# A minibinder against a DUF4926 domain

The binder covers a surface made of short strands, an acidic loop to one side of them, and a partly helical C-terminal tail. This surface belongs to a DUF4926 domain-containing protein from Micromonospora.

Target sequence: MALSLHDVVEIKEALPEENLPAGAVGTVVHVYHRHDRAYEVEFADEDGRTVSSVVLTADKLIELPTSDLQG

Starting design, a helical minibinder of 75 residues: MSFRELLERLLRAAESLGSRAAEAYAKLLRRALRKVEEMRSEEELRRFARSYLESWGPVFERLGAFRGVWRAYLQ

Predicted starting complex, target first:
């Protein structure tokens, strides 16, 4: 599964060092192609403040459906 | 319509939906609005707006929840 810039994703497993539980939702803010395909994912609190920004491979991520946004 | 008003209207559109994806976009829109509040000059705001919309414009055009607000801004 290929993820794209601005996709909404959730993490499959907790990232305790980042204080992120499994199922935490973030948005892809950068895509890296140079070595392994990797995605920078930004996680924010309900006020829009960045909690963490983490680089992850696709196998750590699940793309969230955007059906209610498609209109 | 100003860039700030655009972001505010997009945020309200995202907040009107119930999905986890819509909430994620709302969080990012709140972050963008916070950055706008931190801008110190019209030139700084203009550069931020241009970069932001170059990246996000295709998303706002493609997603129907945002498209109407987006197109109103472009007029």

Every structure and binding outcome here comes from prediction, and nothing has been measured.

The binder's second helix crosses the target's strands at Val8 and reaches the acidic loop around target Glu46 and Asp47. Its third helix lies against target His6, while two binder loops meet the tail at Asp68 and Leu69. Each mutant is made from, and compared with, the working design, meaning the best design so far.

## The central strands and the neighboring tail

Arg20Gly with Ala21Tyr is predicted to weaken binding greatly. In the starting design, binder Arg20 forms a salt bridge with target Glu10 and a hydrogen bond to the backbone of target Gly23, while binder Ala21 rests on target Val8. The mutant cannot be placed reliably on the target. Glycine may destabilize the helix and tyrosine may be too bulky, but their effects cannot be separated here. Neither is kept.

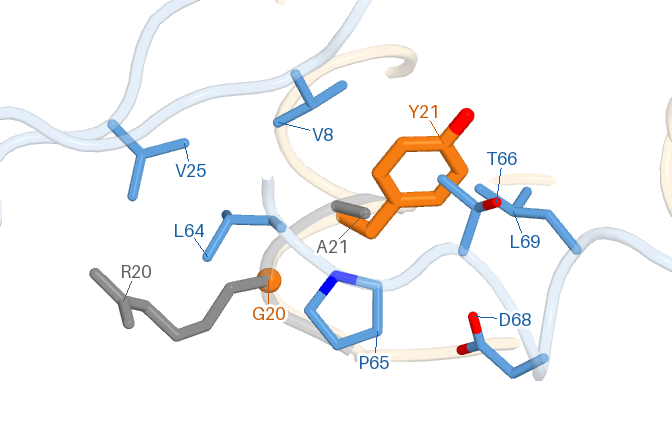
Arg20Gly and Ala21Tyr are overlaid on the earlier pose near target Val8, Val25, Leu64 and Leu69, with old side chains gray, new ones orange and target residues blue. In every panel, a dashed line is a polar contact in that particular model; only those that persist from model to model count as bonds in the text.

Trp56Leu with Leu63Tyr likely favors complex formation, by a large computed margin. Binder position 56 touches target His6 before and after. Binder Leu63 meets only Leu69 of the tail, whereas tyrosine spreads across Thr66, Leu69 and Gln70, and the backbone of binder Gly18 gains a hydrogen bond to target Asp68. Broader coverage of the tail is a plausible explanation, though the credit belongs to the pair. Both enter the working design.

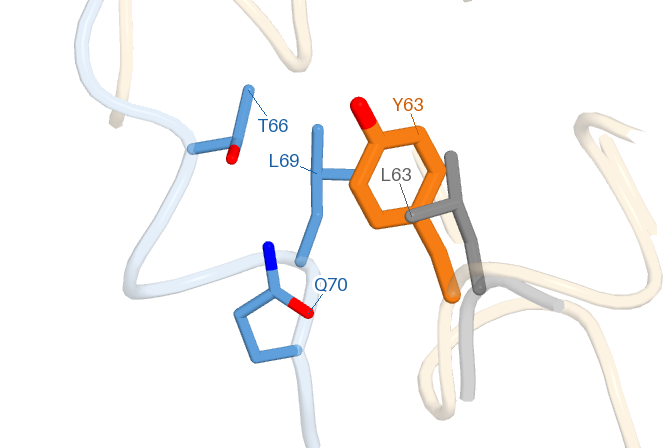
Leu63Tyr is shown beside target Thr66, Leu69 and Gln70.

The Ala24Tyr and Leu56Ile mutations together compromise predicted affinity for the target. Binder Ala24 touches only target Val8; tyrosine also reaches Val25, Gly26, Thr27 and Ala44, and hydrogen bonds to the target backbone at Glu42 and Ala44. Binder Ile56 still meets target His6. However, binder Arg30 loses its hold on target Glu46 and Asp47. The large ring may disturb the fit along the acidic loop, or the branched isoleucine may suit its helix poorly. Both are dropped.

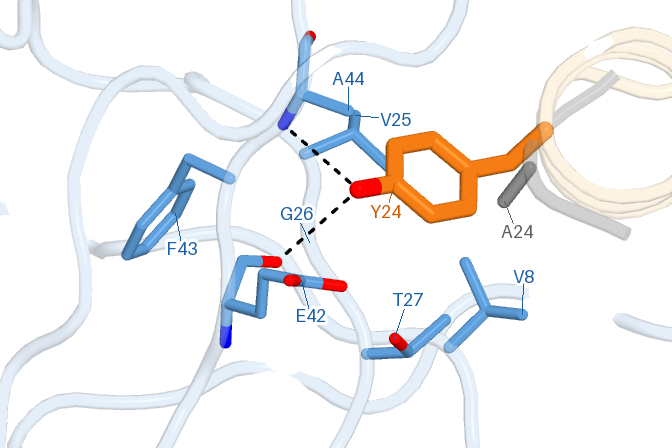
Ala24Tyr is shown with target Val8, Val25 to Thr27, and Glu42 to Ala44.

Ala21Ser is expected to weaken binding sharply. Serine trades alanine's contact with target Val8 for hydrogen bonds to target Asp68 and the backbone of Pro65. Meanwhile, binder Leu17 stops touching Asp68, and binder Gly18 and Ser19 lose their backbone hydrogen bonds to it. The hydroxyl seems to compete with the binder's own loop while sacrificing a nonpolar contact, and it is not kept.

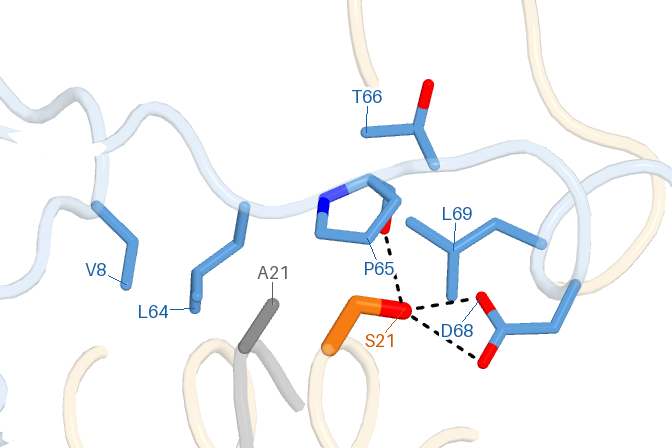
Ala21Ser is shown among target Val8, Pro65, Asp68 and Leu69.

Ala21Val likely favors complex formation in the model. Valine retains the contact with target Val8 and adds Leu64, Thr66 and Leu69, although binder Gly64 loses a backbone hydrogen bond with target Gln70. Its two extra methyl groups appear to fill a largely nonpolar hollow between strands and tail, one that would suit neither a hydroxyl nor a large ring. Val21 joins the working design.

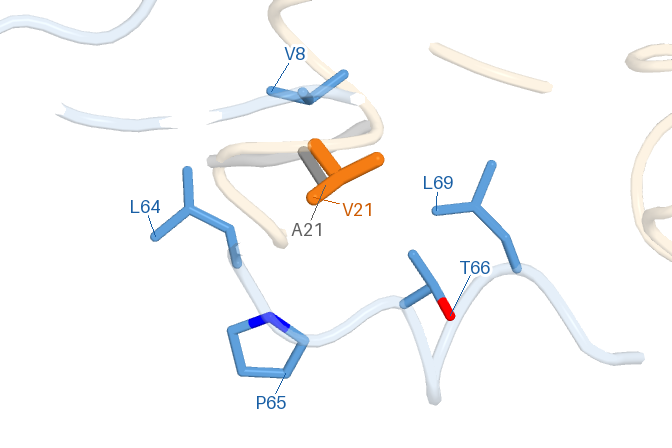
Ala21Val is shown among target Val8, Leu64, Thr66 and Leu69.

## Polar contacts along the strands and tail

The Arg20Gln mutation is predicted to leave affinity for the target about the same. Glutamine gives up the salt bridge to target Glu10 and the hydrogen bond to Gly23, and leans on target Val25 instead. That packing may compensate, or the salt bridge may be worth little, as is common where water competes for the charges. The working design keeps Arg20.

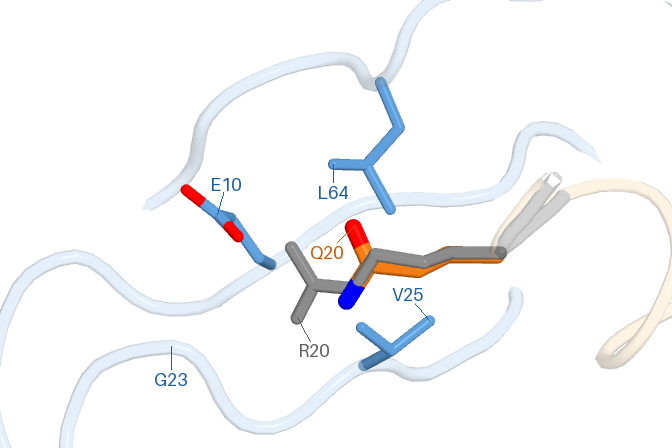
Arg20Gln is shown near target Glu10, Gly23, Val25 and Leu64.

Ala65Pro weakens predicted binding. Both residues touch target Leu69 from the loop after the binder's third helix, but only alanine makes a backbone hydrogen bond with it. Proline has no amide hydrogen to donate and restricts the loop's shape, either of which could explain the loss. Binder Leu17 and Gly18 also lose their contacts with the tail. Ala65 stays.

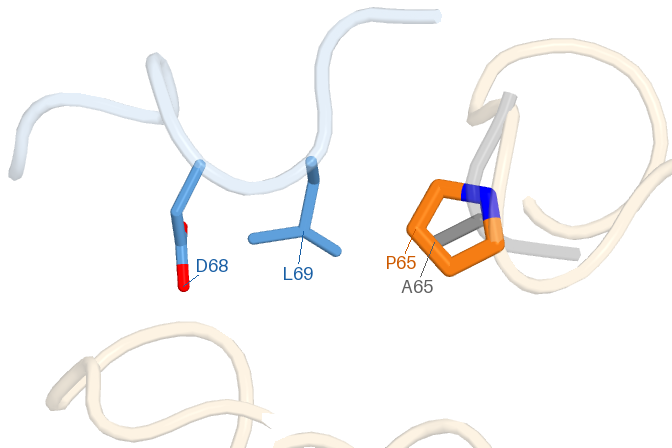
Ala65Pro is shown beside target Asp68 and Leu69.

Tyr25Phe likely disfavors complex formation, and the computed penalty is large. On the second helix, binder Tyr25 hydrogen bonds to the backbone of target His6 and lies against Val8 and Leu69. Phenylalanine keeps only the Leu69 contact, and binder Gly18 loses its bond to target Asp68. Since the substitution removes just a hydroxyl, that group probably anchors the ring against the strands. Tyr25 is retained.

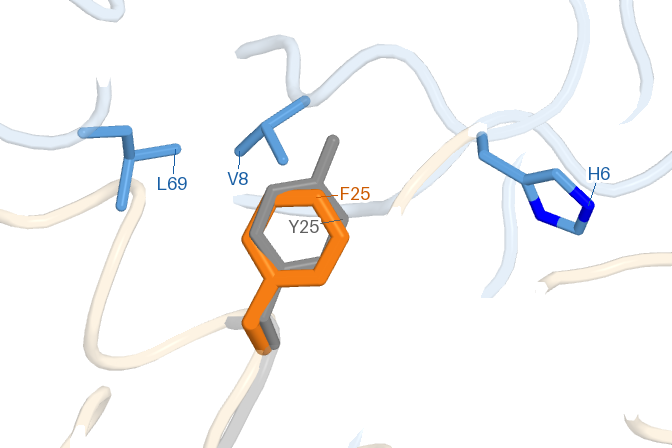
Tyr25Phe is shown with target His6, Val8 and Leu69.

The Val21Ala and Leu53Ala mutations together compromise modelled affinity for the target. Binder Ala21 still touches target Val8 and Leu64 but no longer reaches Thr66 or Leu69, while binder Gly64 regains its bond with target Gln70. Position 53, on the binder's third helix, makes no consistent target contact in either form. Undoing the earlier gain from valine could account for the result, though an effect of Leu53Ala on the fold is possible. Neither is kept.

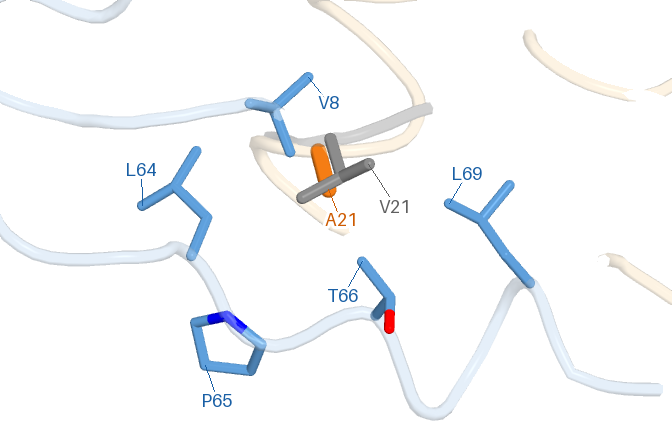
Val21Ala is shown among target Val8, Leu64, Thr66 and Leu69.

Arg62Val is predicted to weaken binding greatly. Binder Arg62, on the third helix, only grazes target Asp7 and Gln70, and valine just brushes Gln70. The bond from binder Gly18 to target Asp68 also disappears. These contacts do not explain so large a loss; arginine may offer longer-range attraction to an acidic target, or support the helix better than valine. Arg62 stays.

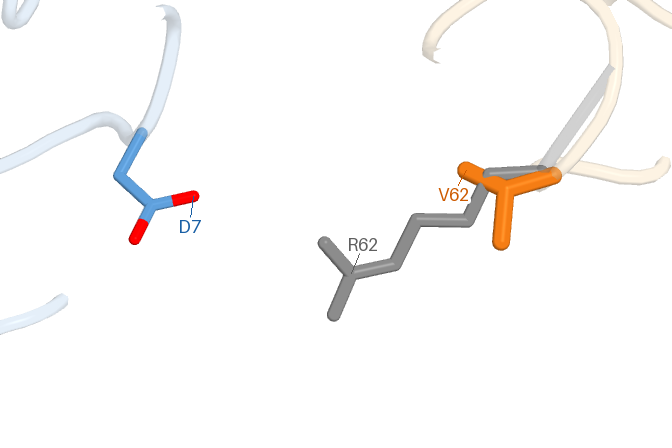
Arg62Val is shown near target Asp7.

Leu28Thr with Tyr63Pro likely disfavors complex formation, strongly so in the model. Binder position 28, on the second helix, is at the fringe of target Thr27 in both forms. Binder Pro63 gives up tyrosine's coverage of target Thr66 and Leu69 and scarcely reaches Gln70. Contacts around target Asp68 also rearrange, with binder Gly18 and Ser19 losing their backbone bonds to it. Removing the ring is a plausible cause, but threonine may also weaken its helix. Both are discarded.

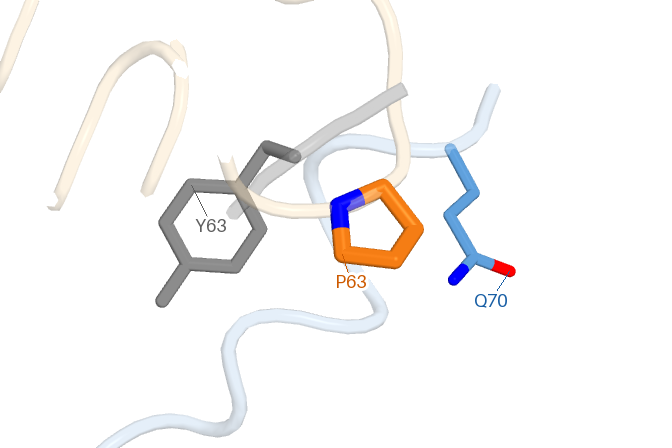
Tyr63Pro is shown near target Gln70, with the old binder overlaid on the new pose.

## The acidic loop and the surface around target His6 and Leu69

The Lys27Tyr mutation severely compromises predicted affinity for the target. From the second helix, binder Lys27 runs along target Ala44, Asp45 and Glu46 and hydrogen bonds to the Ala44 backbone. Tyrosine touches only Glu46, and binder Arg31 loses contact with target Gly48. A flexible, positive side chain presumably fits this acidic stretch better than a rigid, neutral ring. Lys27 remains.

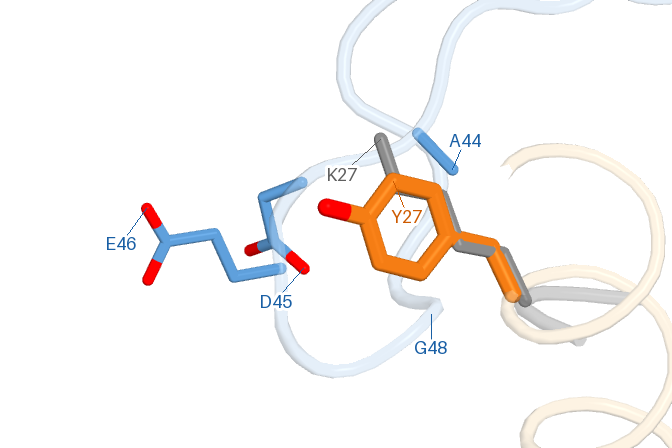
Lys27Tyr is shown with target Ala44, Asp45, Glu46 and Gly48.

Tyr25Leu is expected to weaken binding greatly. Leucine lacks both the hydroxyl that bonds to target His6 and the ring that spans target Val8 and Leu69. No dependable arrangement of the complex emerges, so its own contacts are unknown. Together with the phenylalanine mutant, this suggests that hydrophobicity alone is not enough here. The working design is unchanged.

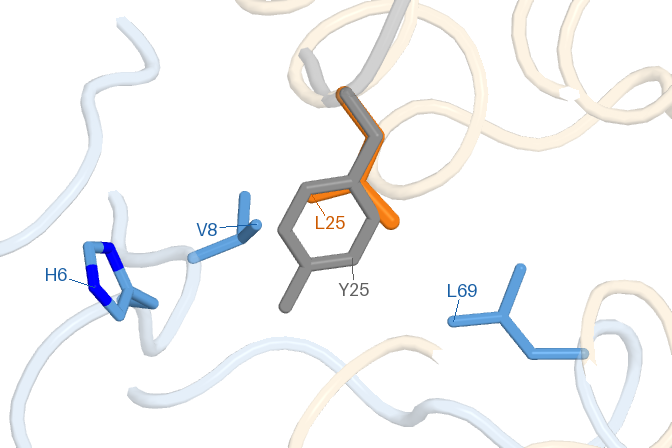
Tyr25Leu is shown with target His6, Val8 and Leu69.

Leu17Arg with Tyr25Leu likely disfavors complex formation, by a wide predicted margin. Binder Leu17 sits in a loop against target Asp68 and Leu69, so both substitutions replace side chains that touch Leu69. The mutant's position on the target is again uncertain. Because Tyr25Leu is so damaging alone, the pair says little about arginine at position 17. Neither is carried forward.

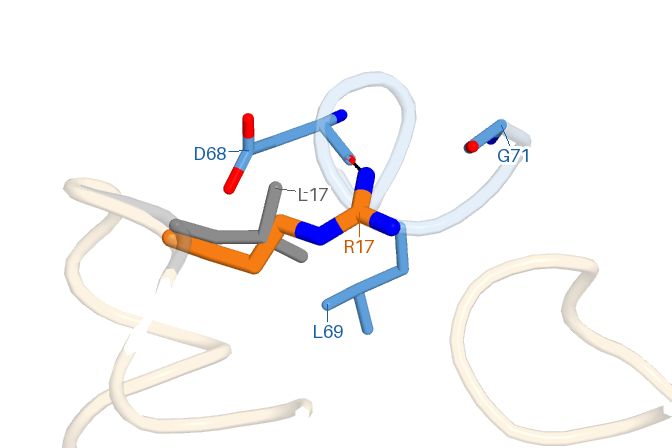
Leu17Arg is shown near target Asp68, Leu69 and Gly71.

The Arg30His mutation compromises computed affinity for the target. Binder Arg30 extends from the second helix to hydrogen bond with the backbone of target Glu46 and lie against Asp47. Histidine loses the bond and only skims Asp47. Being shorter and mostly uncharged, it probably lacks both the reach and the attraction that this loop rewards. Arg30 is kept.

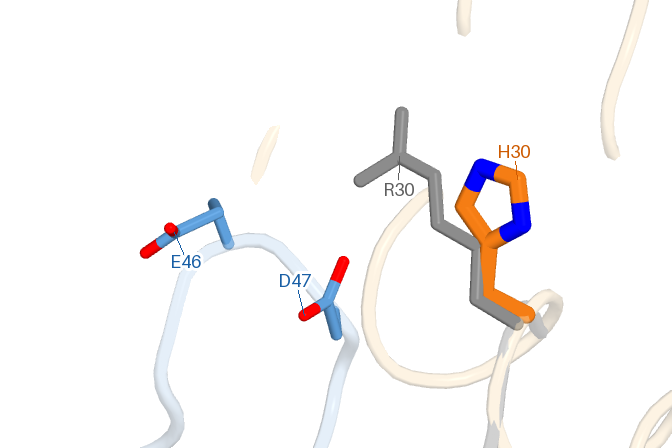
Arg30His is shown beside target Glu46 and Asp47.

Leu56Tyr has essentially no effect on predicted binding. Tyrosine rests on target His6 as leucine does, and binder Leu28 settles against target Thr27. This position on the third helix appears to accept either an aliphatic or an aromatic partner for the histidine. The working design keeps Leu56.

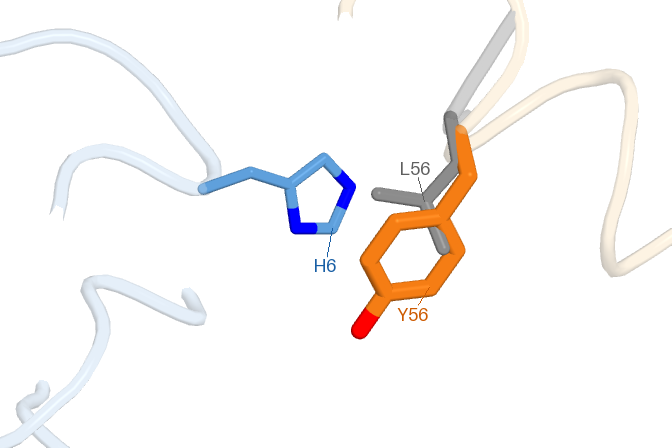
Leu56Tyr is shown beside target His6.

## The whole interface

The best design overall carries Ala21Val, Trp56Leu and Leu63Tyr, and is predicted to bind far better than the starting design, with a confidently modelled interface.

Final sequence: MSFRELLERLLRAAESLGSRVAEAYAKLLRRALRKVEEMRSEEELRRFARSYLESLGPVFERYGAFRGVWRAYLQ

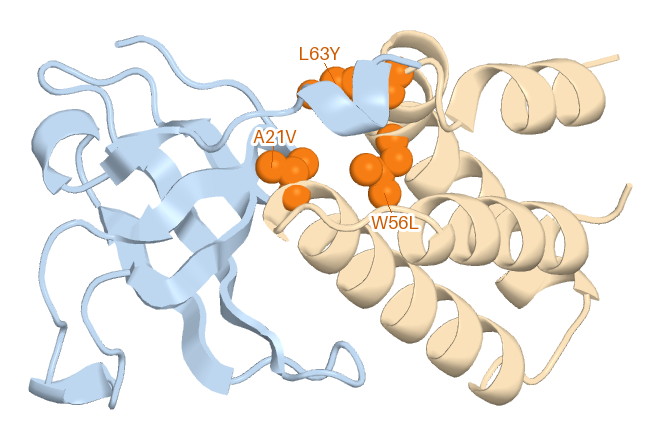
The final complex is shown with the target pale blue, the binder pale orange, and the side chains changed by Ala21Val, Trp56Leu and Leu63Tyr as orange spheres.

The predictions favor a binder that bridges the target's strands and tail. At binder position 21 they prefer a compact, nonpolar valine between target Val8, Leu64 and Leu69. At binder position 25 they call for tyrosine, whose hydroxyl reaches the backbone of target His6. Along the tail, they favor a broad side chain such as binder Tyr63, whose gain comes only in combination with Leu56, and loop backbones able to hydrogen bond with target Asp68 and Leu69.

Long, positive side chains are preferred at binder positions 27 and 30, facing the acidic loop, and arginine also matters at 62 for less clear reasons. Binder positions 20 and 56 are more forgiving, accepting glutamine and tyrosine respectively. The predictions argue against serine at 21, proline at 65 and the loss of tyrosine at 25, and paired substitutions suggest caution with large rings at 21 or 24 and proline at 63. Above all, they discourage adding contacts at the expense of the existing hold on target Asp68 or the acidic loop.